# Shaping a minibinder against a Pseudomonas integral membrane protein

The starting design is an 82-residue minibinder that lays three helices against an integral membrane protein from Pseudomonas, possibly just one domain of it.

Target: MPLSVVAPAGAQTLLCSVEIQADAPWCPTAVMLTAGQRYFFRASGHWRDWNELHDVNGAAVPKLAPFKRLIRCKAADAEWFTLIGAIDKDRQSYFAIGDGSRWPAGWVAPASGQLRCFANDVRLLYCNNHGAITLQVWS

Starting design: VHDARDLLERAEDQDEDRESEAEIRSVLSELGFSSSAIEMLIDIILRAHNRSRNRSSRSSSSSDDAQSAKLALRLMAAAAQQ

Predicted starting complex, target first:
């Protein structure tokens, strides 16, 4: 889905537009989340694990099924290379962003802190990831 | 004192590295790989990971280490499905 300059329904302000690098275990954003506030996401592009191309929603990789539990975000709706958000570096705060469409009414921040993002991969295996995707955060 | 935030972030990164290594070892052990195979893979992974964090150091083969780690994981996954 191409990124839009028109705010999502329910949002008024673009807070940031940022590239999230596939090879970074932590990508900071300029967005400082406030607990209880609602945020909207739009993301697009493709990034790559070695030779596996993924869009921002990620995908199951049957050949790696024995290793799936090693990916950082273990939520039921997160797959390999799903775009993941976190608050600061709190591992209990991980949530799947994908292209943003799974949060059509917005996502309510459970805590205050810096929004950080990453591709859902194994912590020690980021060095051979390639590319970046674009994320917009609205409020 | 202005370095306290940096120290905490380094400690968090070290904790995540150690936890990921332990998870990898656990999965490989459950899949039936020998201790020597597990140690060989862990060495490859850590070499590649540590080189990417230490980007100012000279290296003739950092891309090869990263490719070896991902390839080894894929080969072990294939072997485990037999």
């Amino acid at each position: 889905m191409p990124l839009s300059v028109v705010a999502p329904a329910g949002a008024q302000t673009l807070l940031c537009s940022v590239e999230i690098q596939a090879d970074a275990p932590w990508c900071p954003t300029a967005v400082m989340l406030t607990a209880g506030q609602r945020y909207f996401f739009r993301a697009s592009g493709h990034w790559r694990d070695w030779n596996e191309l993924h869009d921002v929603n990620g995908a199951a990789v049957p050949k790696l099924a024995p290793f799936k539990r090693l990916i950082r975000c273990k939520a039921a709706d997160a797959e390999w290379f799903t775009l993941i958000g976190a608050i600061d570096k709190d591992r209990q705060s991980y949530f799947a962003i994908g292209d943003g469409s799974r949060w059509p009414a917005g996502w309510v921040a459970p805590a205050s802190g810096q929004l950080r993002c990453f591709a859902n991969d194994v912590r020690l295996l980021y060095c051979n990831n390639h590319g970046a995707i674009t994320l917009q955060v609205w409020s | 004192v202005h370095d306290a935030r940096d120290l905490l972030e380094r400690a968090e990164d070290q904790d995540e590295d150690r936890e990921s290594e332990a998870e990898i070892r656990s999965v490989l052990s459950e899949l039936g790989f020998s201790s020597s195979a597990i140690e060989m893979l862990i060495d490859i992974i850590l070499r590649a990971h540590n080189r990417s964090r230490n980007r100012s150091s000279r290296s003739s083969s950092s891309s090869d280490d990263a490719q070896s780690a991902k390839l080894a994981l894929r080969l072990m996954a294939a072997a485990a499905q037999q």

Helix 1 offers acidic side chains to the target's R69, K74, K89, R91, R116 and R123, and nonpolar ones to its P66, F67 and L70. Helix 2 rests against target L124, L125 and C127. From helix 3, the binder's K70 and R74 reach the acidic residues around target W50.

All structures and binding outcomes here are computed, and none has been checked by experiment. Mutations are in the binder, and each mutant is compared with its parent, the best design so far.

## Mutant 1: D17P+S20A+E23I

Q: What is your best estimate: does D17P+S20A+E23I strengthen, weaken or preserve binding?

A: It weakens binding greatly, by this prediction. In helix 1, P17 and I23 still touch the target but give up the salt bridges to its R123 and K74, while A20 keeps only target L124. Binder E9 also loses target R116. Proline may distort the helix, and less negative charge may suit this basic surface poorly, but no mutation is isolated.

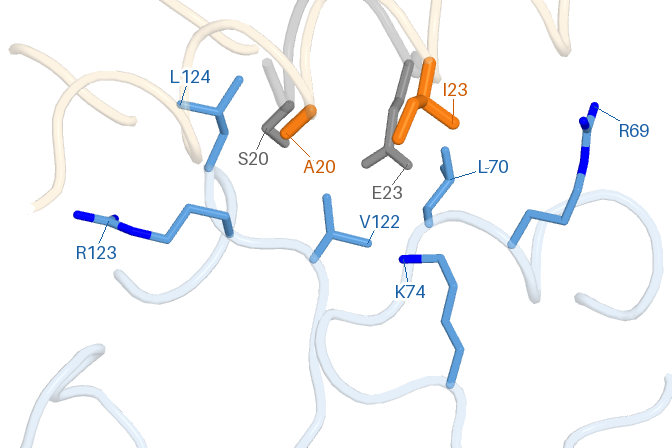
S20A and E23I near target L70, K74, R123 and L124, with old side chains gray, new ones orange and target residues blue. Here and below, any dashes link polar atoms that lie close in one sampled model; only those that persist from model to model count as bonds in the text.

## Mutant 2: R53M

Q: How would you characterise the predicted impact of R53M on the bound state?

A: The modelled bound state is essentially unaltered. R53, in helix 2, has no lasting contact with the target. Methionine reaches target P25, apparently too peripheral a contact to matter.

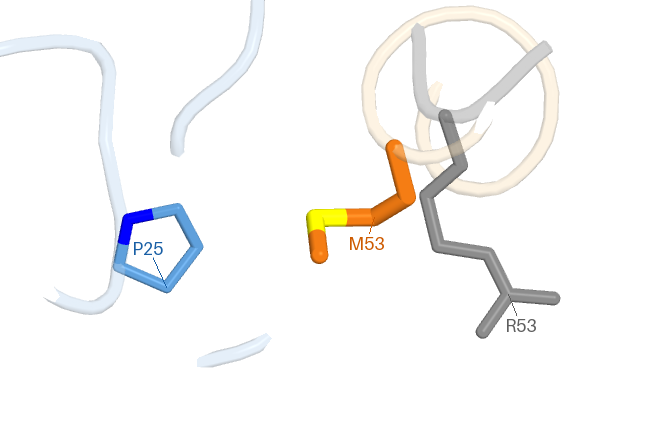
R53M beside target P25.

## Mutant 3: S20D+L31F+A77V

Q: Is S20D+L31F+A77V predicted to strengthen binding?

A: No, predicted binding gets much weaker. D20 adds a salt bridge to target R123, F31 stays against target P66 and F67, and V77 in helix 3 trades target P66 for L64. Elsewhere, binder E9 and E23 lose their salt bridges and I24 leaves target V122. The larger side chains may push helix 1 out of place, though their shares cannot be separated.

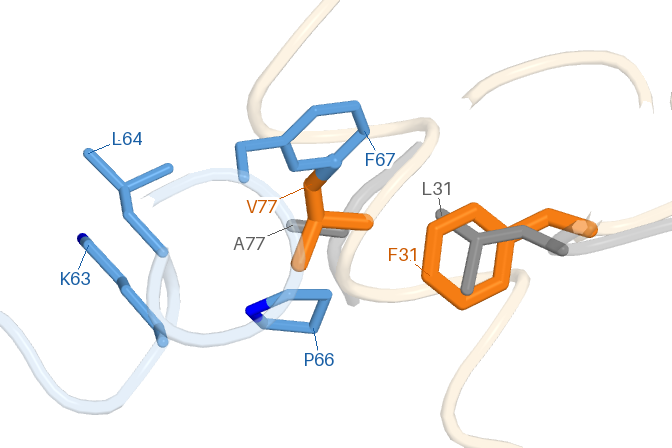
A77V and L31F with target L64, P66 and F67.

## Mutant 4: E9T+D13N+D17S

Q: Before E9T+D13N+D17S goes on an order sheet, is it expected to hurt binding?

A: No, the prediction is essentially neutral. These helix 1 acids form salt bridges with target R116, K89 and R123. In their place, T9 leans on K89, N13 hydrogen-bonds to target W26 and R123, and S17 only grazes the surface. The charges seem dispensable when polar replacements remain and binder E16 can still pair with R123.

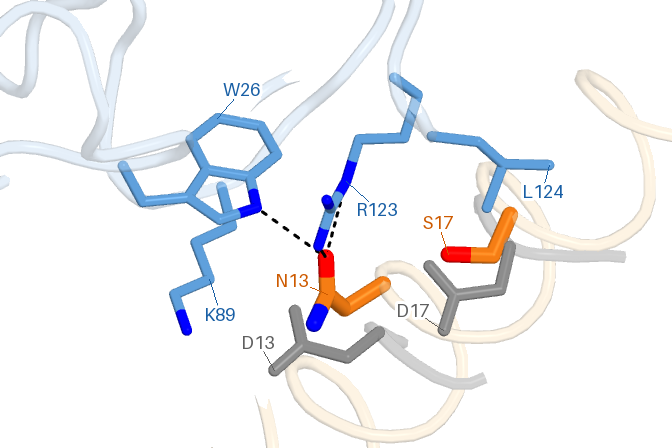
D13N and D17S near target W26, K89, R123 and L124.

## Mutant 5: E12D

Q: Would you estimate that E12D strengthens, weakens or preserves binding?

A: It preserves binding, by this computed estimate. E12 in helix 1 only brushes target K89, and the shorter aspartate makes no regular contact. There seems little to lose here.

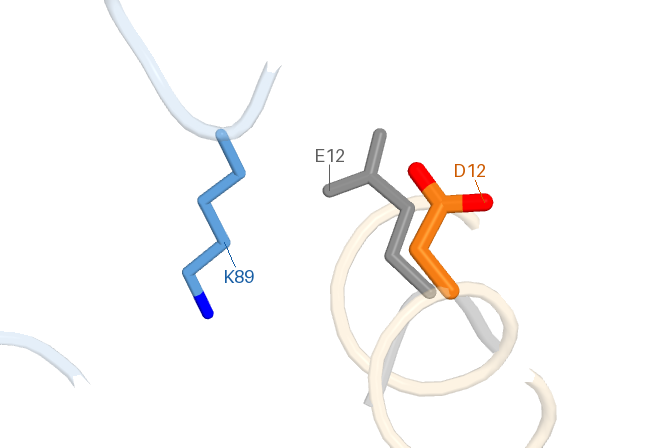
E12D near target K89.

## Mutant 6: V27Q

Q: What is the modelled effect of V27Q on the bound state?

A: Its predicted stability is about the same. V27 in helix 1 nestles against target F67, R69 and L70. Glutamine keeps those neighbours and adds hydrogen bonds to R69 and the backbone of target P66. These may only repay the cost of taking a polar group out of water.

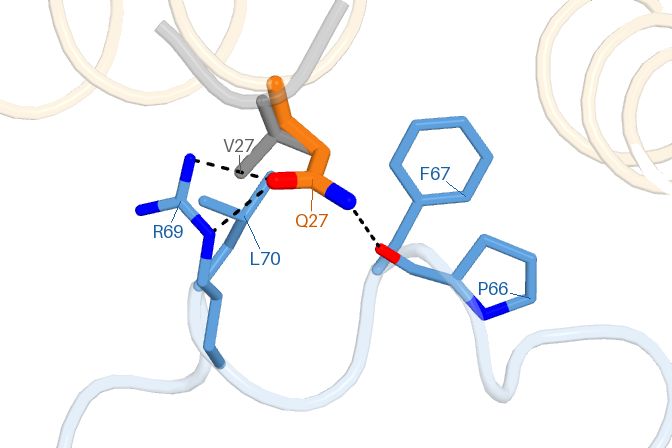
V27Q among target P66, F67, R69 and L70.

## Mutant 7: E12D+I45V+R74Y

Q: Does E12D+I45V+R74Y strengthen binding in the model?

A: No, predicted binding stays about the same. D12 loses its faint contact, and V45 in helix 2 retains target L124 and L125. Binder Y74 replaces arginine's salt bridges to target D49 and E52 with a hydrogen bond to D49, and lies along target W50, N51, K63 and L64. That broader contact may offset the missing charge here.

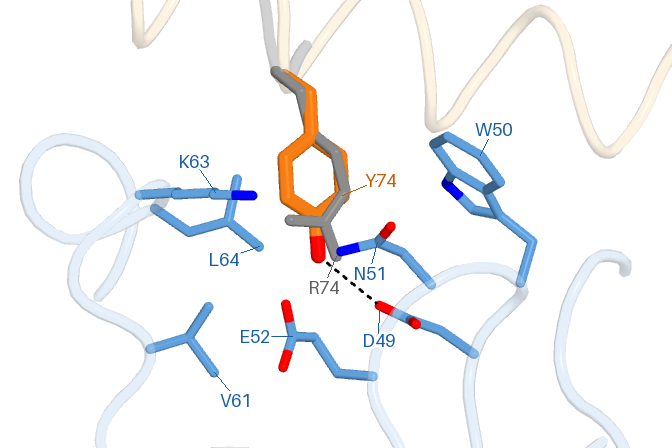
R74Y with target D49, W50, N51, E52, K63 and L64.

## Mutant 8: A66R+L73A+R74Y

Q: Is binding expected to suffer with A66R+L73A+R74Y?

A: No, it is predicted to be roughly neutral. In helix 3, R66 gives up alanine's contacts with target C127 and N128, A73 moves from target F67 and L125 to W50, and Y74 scarcely reaches W50. Binder K70 and E23 lose their salt bridges, while E16 gains one to target R91. The contacts do not explain why so much loss is tolerated.

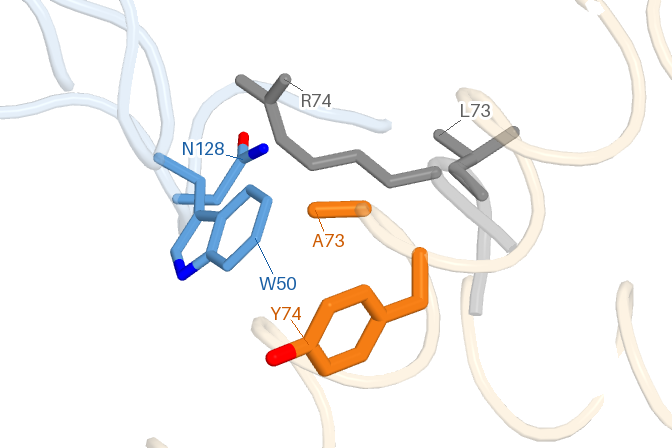
R74Y and L73A near target W50 and N128, with the old binder overlaid on the new pose.

## Mutant 9: E12Y

Q: By your best estimate, does E12Y strengthen, weaken or preserve binding?

A: It preserves predicted binding. Tyrosine skims target K89 just as glutamate does, and helix 2 loses small contacts through L46 and S52. With aspartate also tolerated, position 12 probably lies outside the working interface.

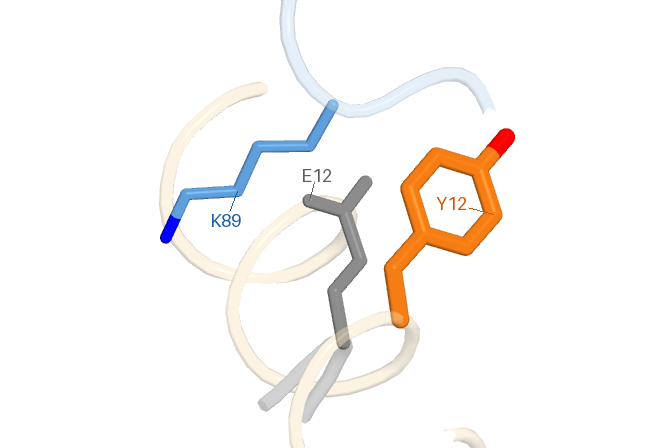
E12Y near target K89.

## Mutant 10: R5E

Q: How would you describe the computed impact of R5E on the bound state?

A: The modelled bound state is about as stable as before. R5 in helix 1 sits near the like charge of target R116. Glutamate removes that pairing but finds no regular partner, and binder Q81 loses a hydrogen bond. The repulsion is probably mild, perhaps screened by water.

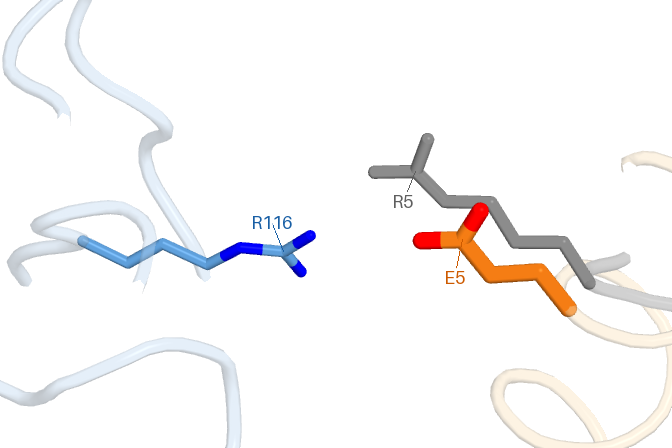
R5E near target R116.

## Mutant 11: A77F

Q: Is A77F expected to strengthen binding?

A: No, predicted binding is little changed. A77 rests against target P66 and F67, whereas phenylalanine meets target L64. Binder L28 and L73 lose F67, and K70 loses its salt bridge to target D49. The ring seems to be accommodated by a shift in pose, with no net benefit.

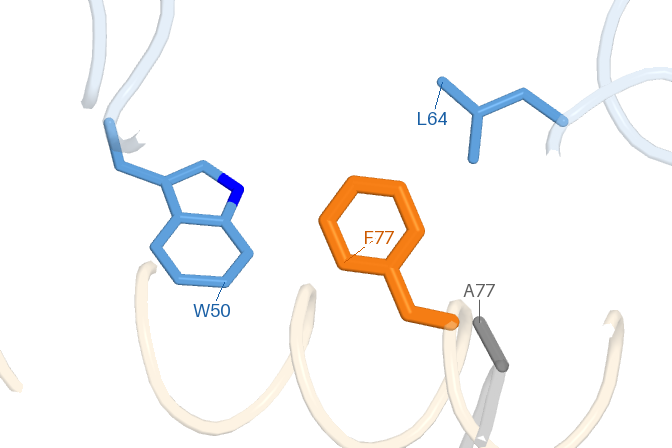
A77F near target W50 and L64, with the old binder overlaid on the new pose.

## Mutant 12: S20A+I45V+R53M

Q: Before anyone orders S20A+I45V+R53M, is it predicted to hurt binding?

A: No, it helps in the prediction, and this mutant becomes the parent. A20 keeps serine's contacts with target R123 and L124, V45 keeps target L124 and L125, and M53 makes no consistent contact. Binder D13 gains a backbone hydrogen bond to R123, M76 and A80 reach target F67 and P66, and L46 leaves L124.

Alanine favours helices and valine is smaller than isoleucine, so the binder may settle more snugly. No mutation can take the credit: R53M is neutral alone, and the others have appeared only in neutral or weaker combinations.

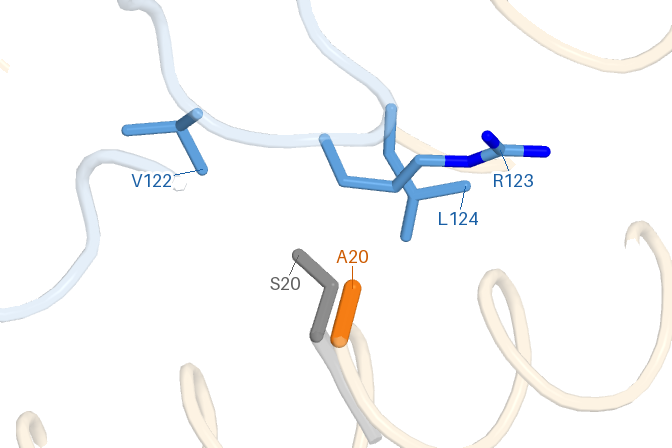
S20A against target V122, R123 and L124.

## Mutant 13: R74Y

Q: Does R74Y strengthen, weaken or preserve binding, as best you can estimate?

A: It weakens binding, by this prediction. Tyrosine again hydrogen-bonds to target D49 and spreads along target W50, at the expense of arginine's salt bridges. Binder K70 also loses its bridge to D49, and the recent D13 backbone bond and M76 contact disappear. Since R74Y is tolerated in mutants 7 and 8, its cost seems to depend on the surrounding sequence.

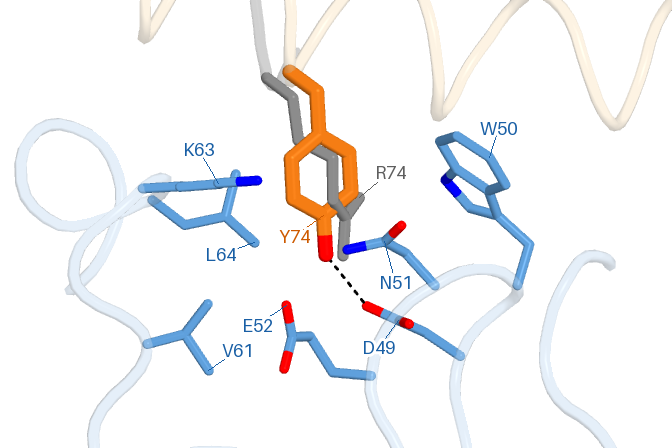
R74Y with target D49, W50, N51, E52, K63 and L64.

## Mutant 14: L28F+A66N+R74G

Q: What does L28F+A66N+R74G do to the modelled bound state?

A: The bound state is predicted to be destabilised. F28 in helix 1 keeps target F67, but N66 only brushes target C127, and G74 has no side chain to reach target D49 or E52. Binder E23 and K70 lose salt bridges to target K74 and D49, despite new hydrogen bonds elsewhere. Removing arginine is a plausible cause, though it is not isolated.

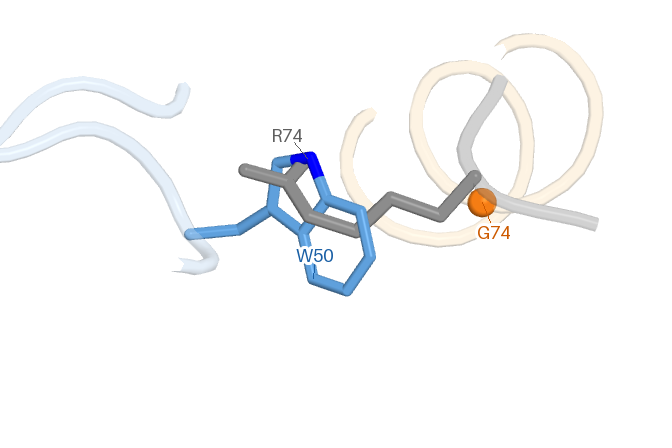
R74G near target W50, with the old binder overlaid on the new pose.

## Mutant 15: E9L+V45A+K70R

Q: Is binding predicted to be stronger with E9L+V45A+K70R?

A: No, predicted binding is far weaker. L9 exchanges the salt bridge to target R116 for contact with target D88 and K89, and A45 hardly reaches target L124 and L125. Binder K70 bridges target D49 and D121 and hydrogen-bonds to target N129 and the L125 backbone. Arginine loses all these bonds, keeping only contact with target W50 and N128.

Its broad, flat tip may not fit where lysine's compact amine does. The thinner packing at position 45 or the change at position 9 could also contribute.

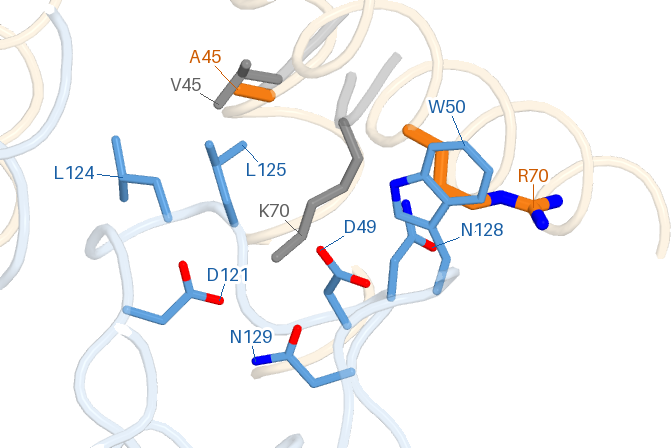
K70R and V45A with target D49, W50, D121, L124, L125 and N129.

## Mutant 16: A77G

Q: Before A77G joins an order sheet, is it expected to hurt binding?

A: No, it improves predicted binding and is carried forward. The parent's A77 presses against target L64, P66 and F67, while glycine only skims this region. Binder Q67 gains a hydrogen bond to target N128 and R74 reaches target K63, although A80 and Q81 each lose a contact. Removing the methyl may let helix 3 seat better. Phenylalanine is neutral here in the earlier parent, so size alone is not the rule.

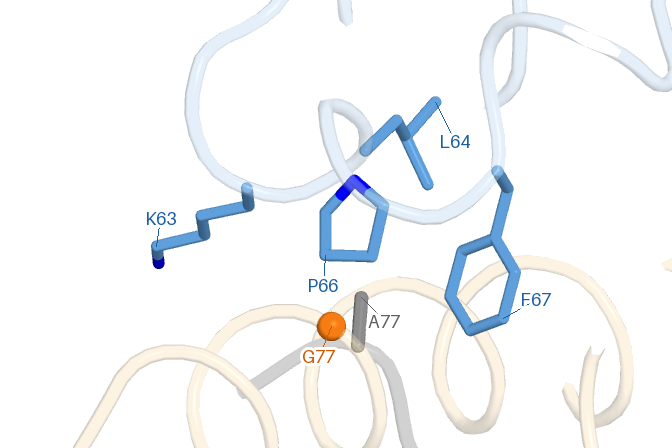
A77G facing target K63, L64, P66 and F67.

## What the target wants from a binder

The best design overall is S20A+I45V+R53M+A77G. It has a confidently modelled interface and is predicted to bind better than the starting design.

Final design: VHDARDLLERAEDQDEDREAEAEIRSVLSELGFSSSAIEMLIDIVLRAHNRSMNRSSRSSSSSDDAQSAKLALRLMGAAAQQ

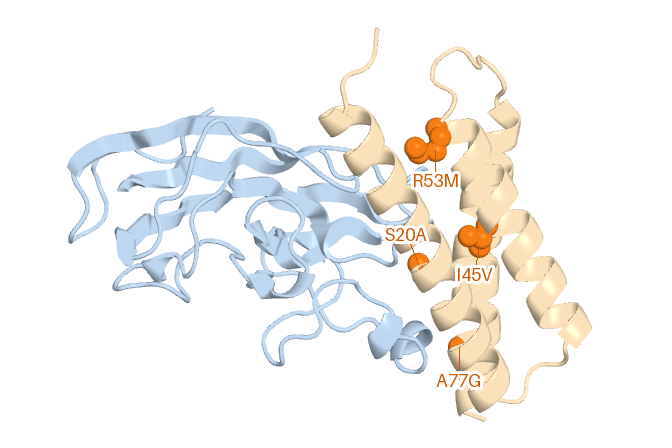
The final complex, with the target pale blue, the binder pale orange and side chains that differ from the start shown as orange spheres.

The predictions favour lysine at binder position 70 and arginine at 74, facing the target's W50 and the acidic D49, E52 and D121. They favour a nonpolar face from binder I24, V27, L28, L31, L73 and M76 over target P66, F67 and L70, although position 27 also accepts glutamine. The best design has compact A20 and V45 against target L124, and glycine at binder position 77.

Helix 1 meets the target's basic surface with acids, including E16, E19, E23 and E30, while those at 9, 13 and 17 can give way to neutral polar residues. Binder positions 5, 12 and 53 matter little when changed alone.

The predictions argue against tyrosine at 74 in the improved binder. Proline at 17, added bulk at 20 and 31, alanine at 45, arginine at 70 and glycine at 74 also deserve caution, though each appears only alongside other mutations.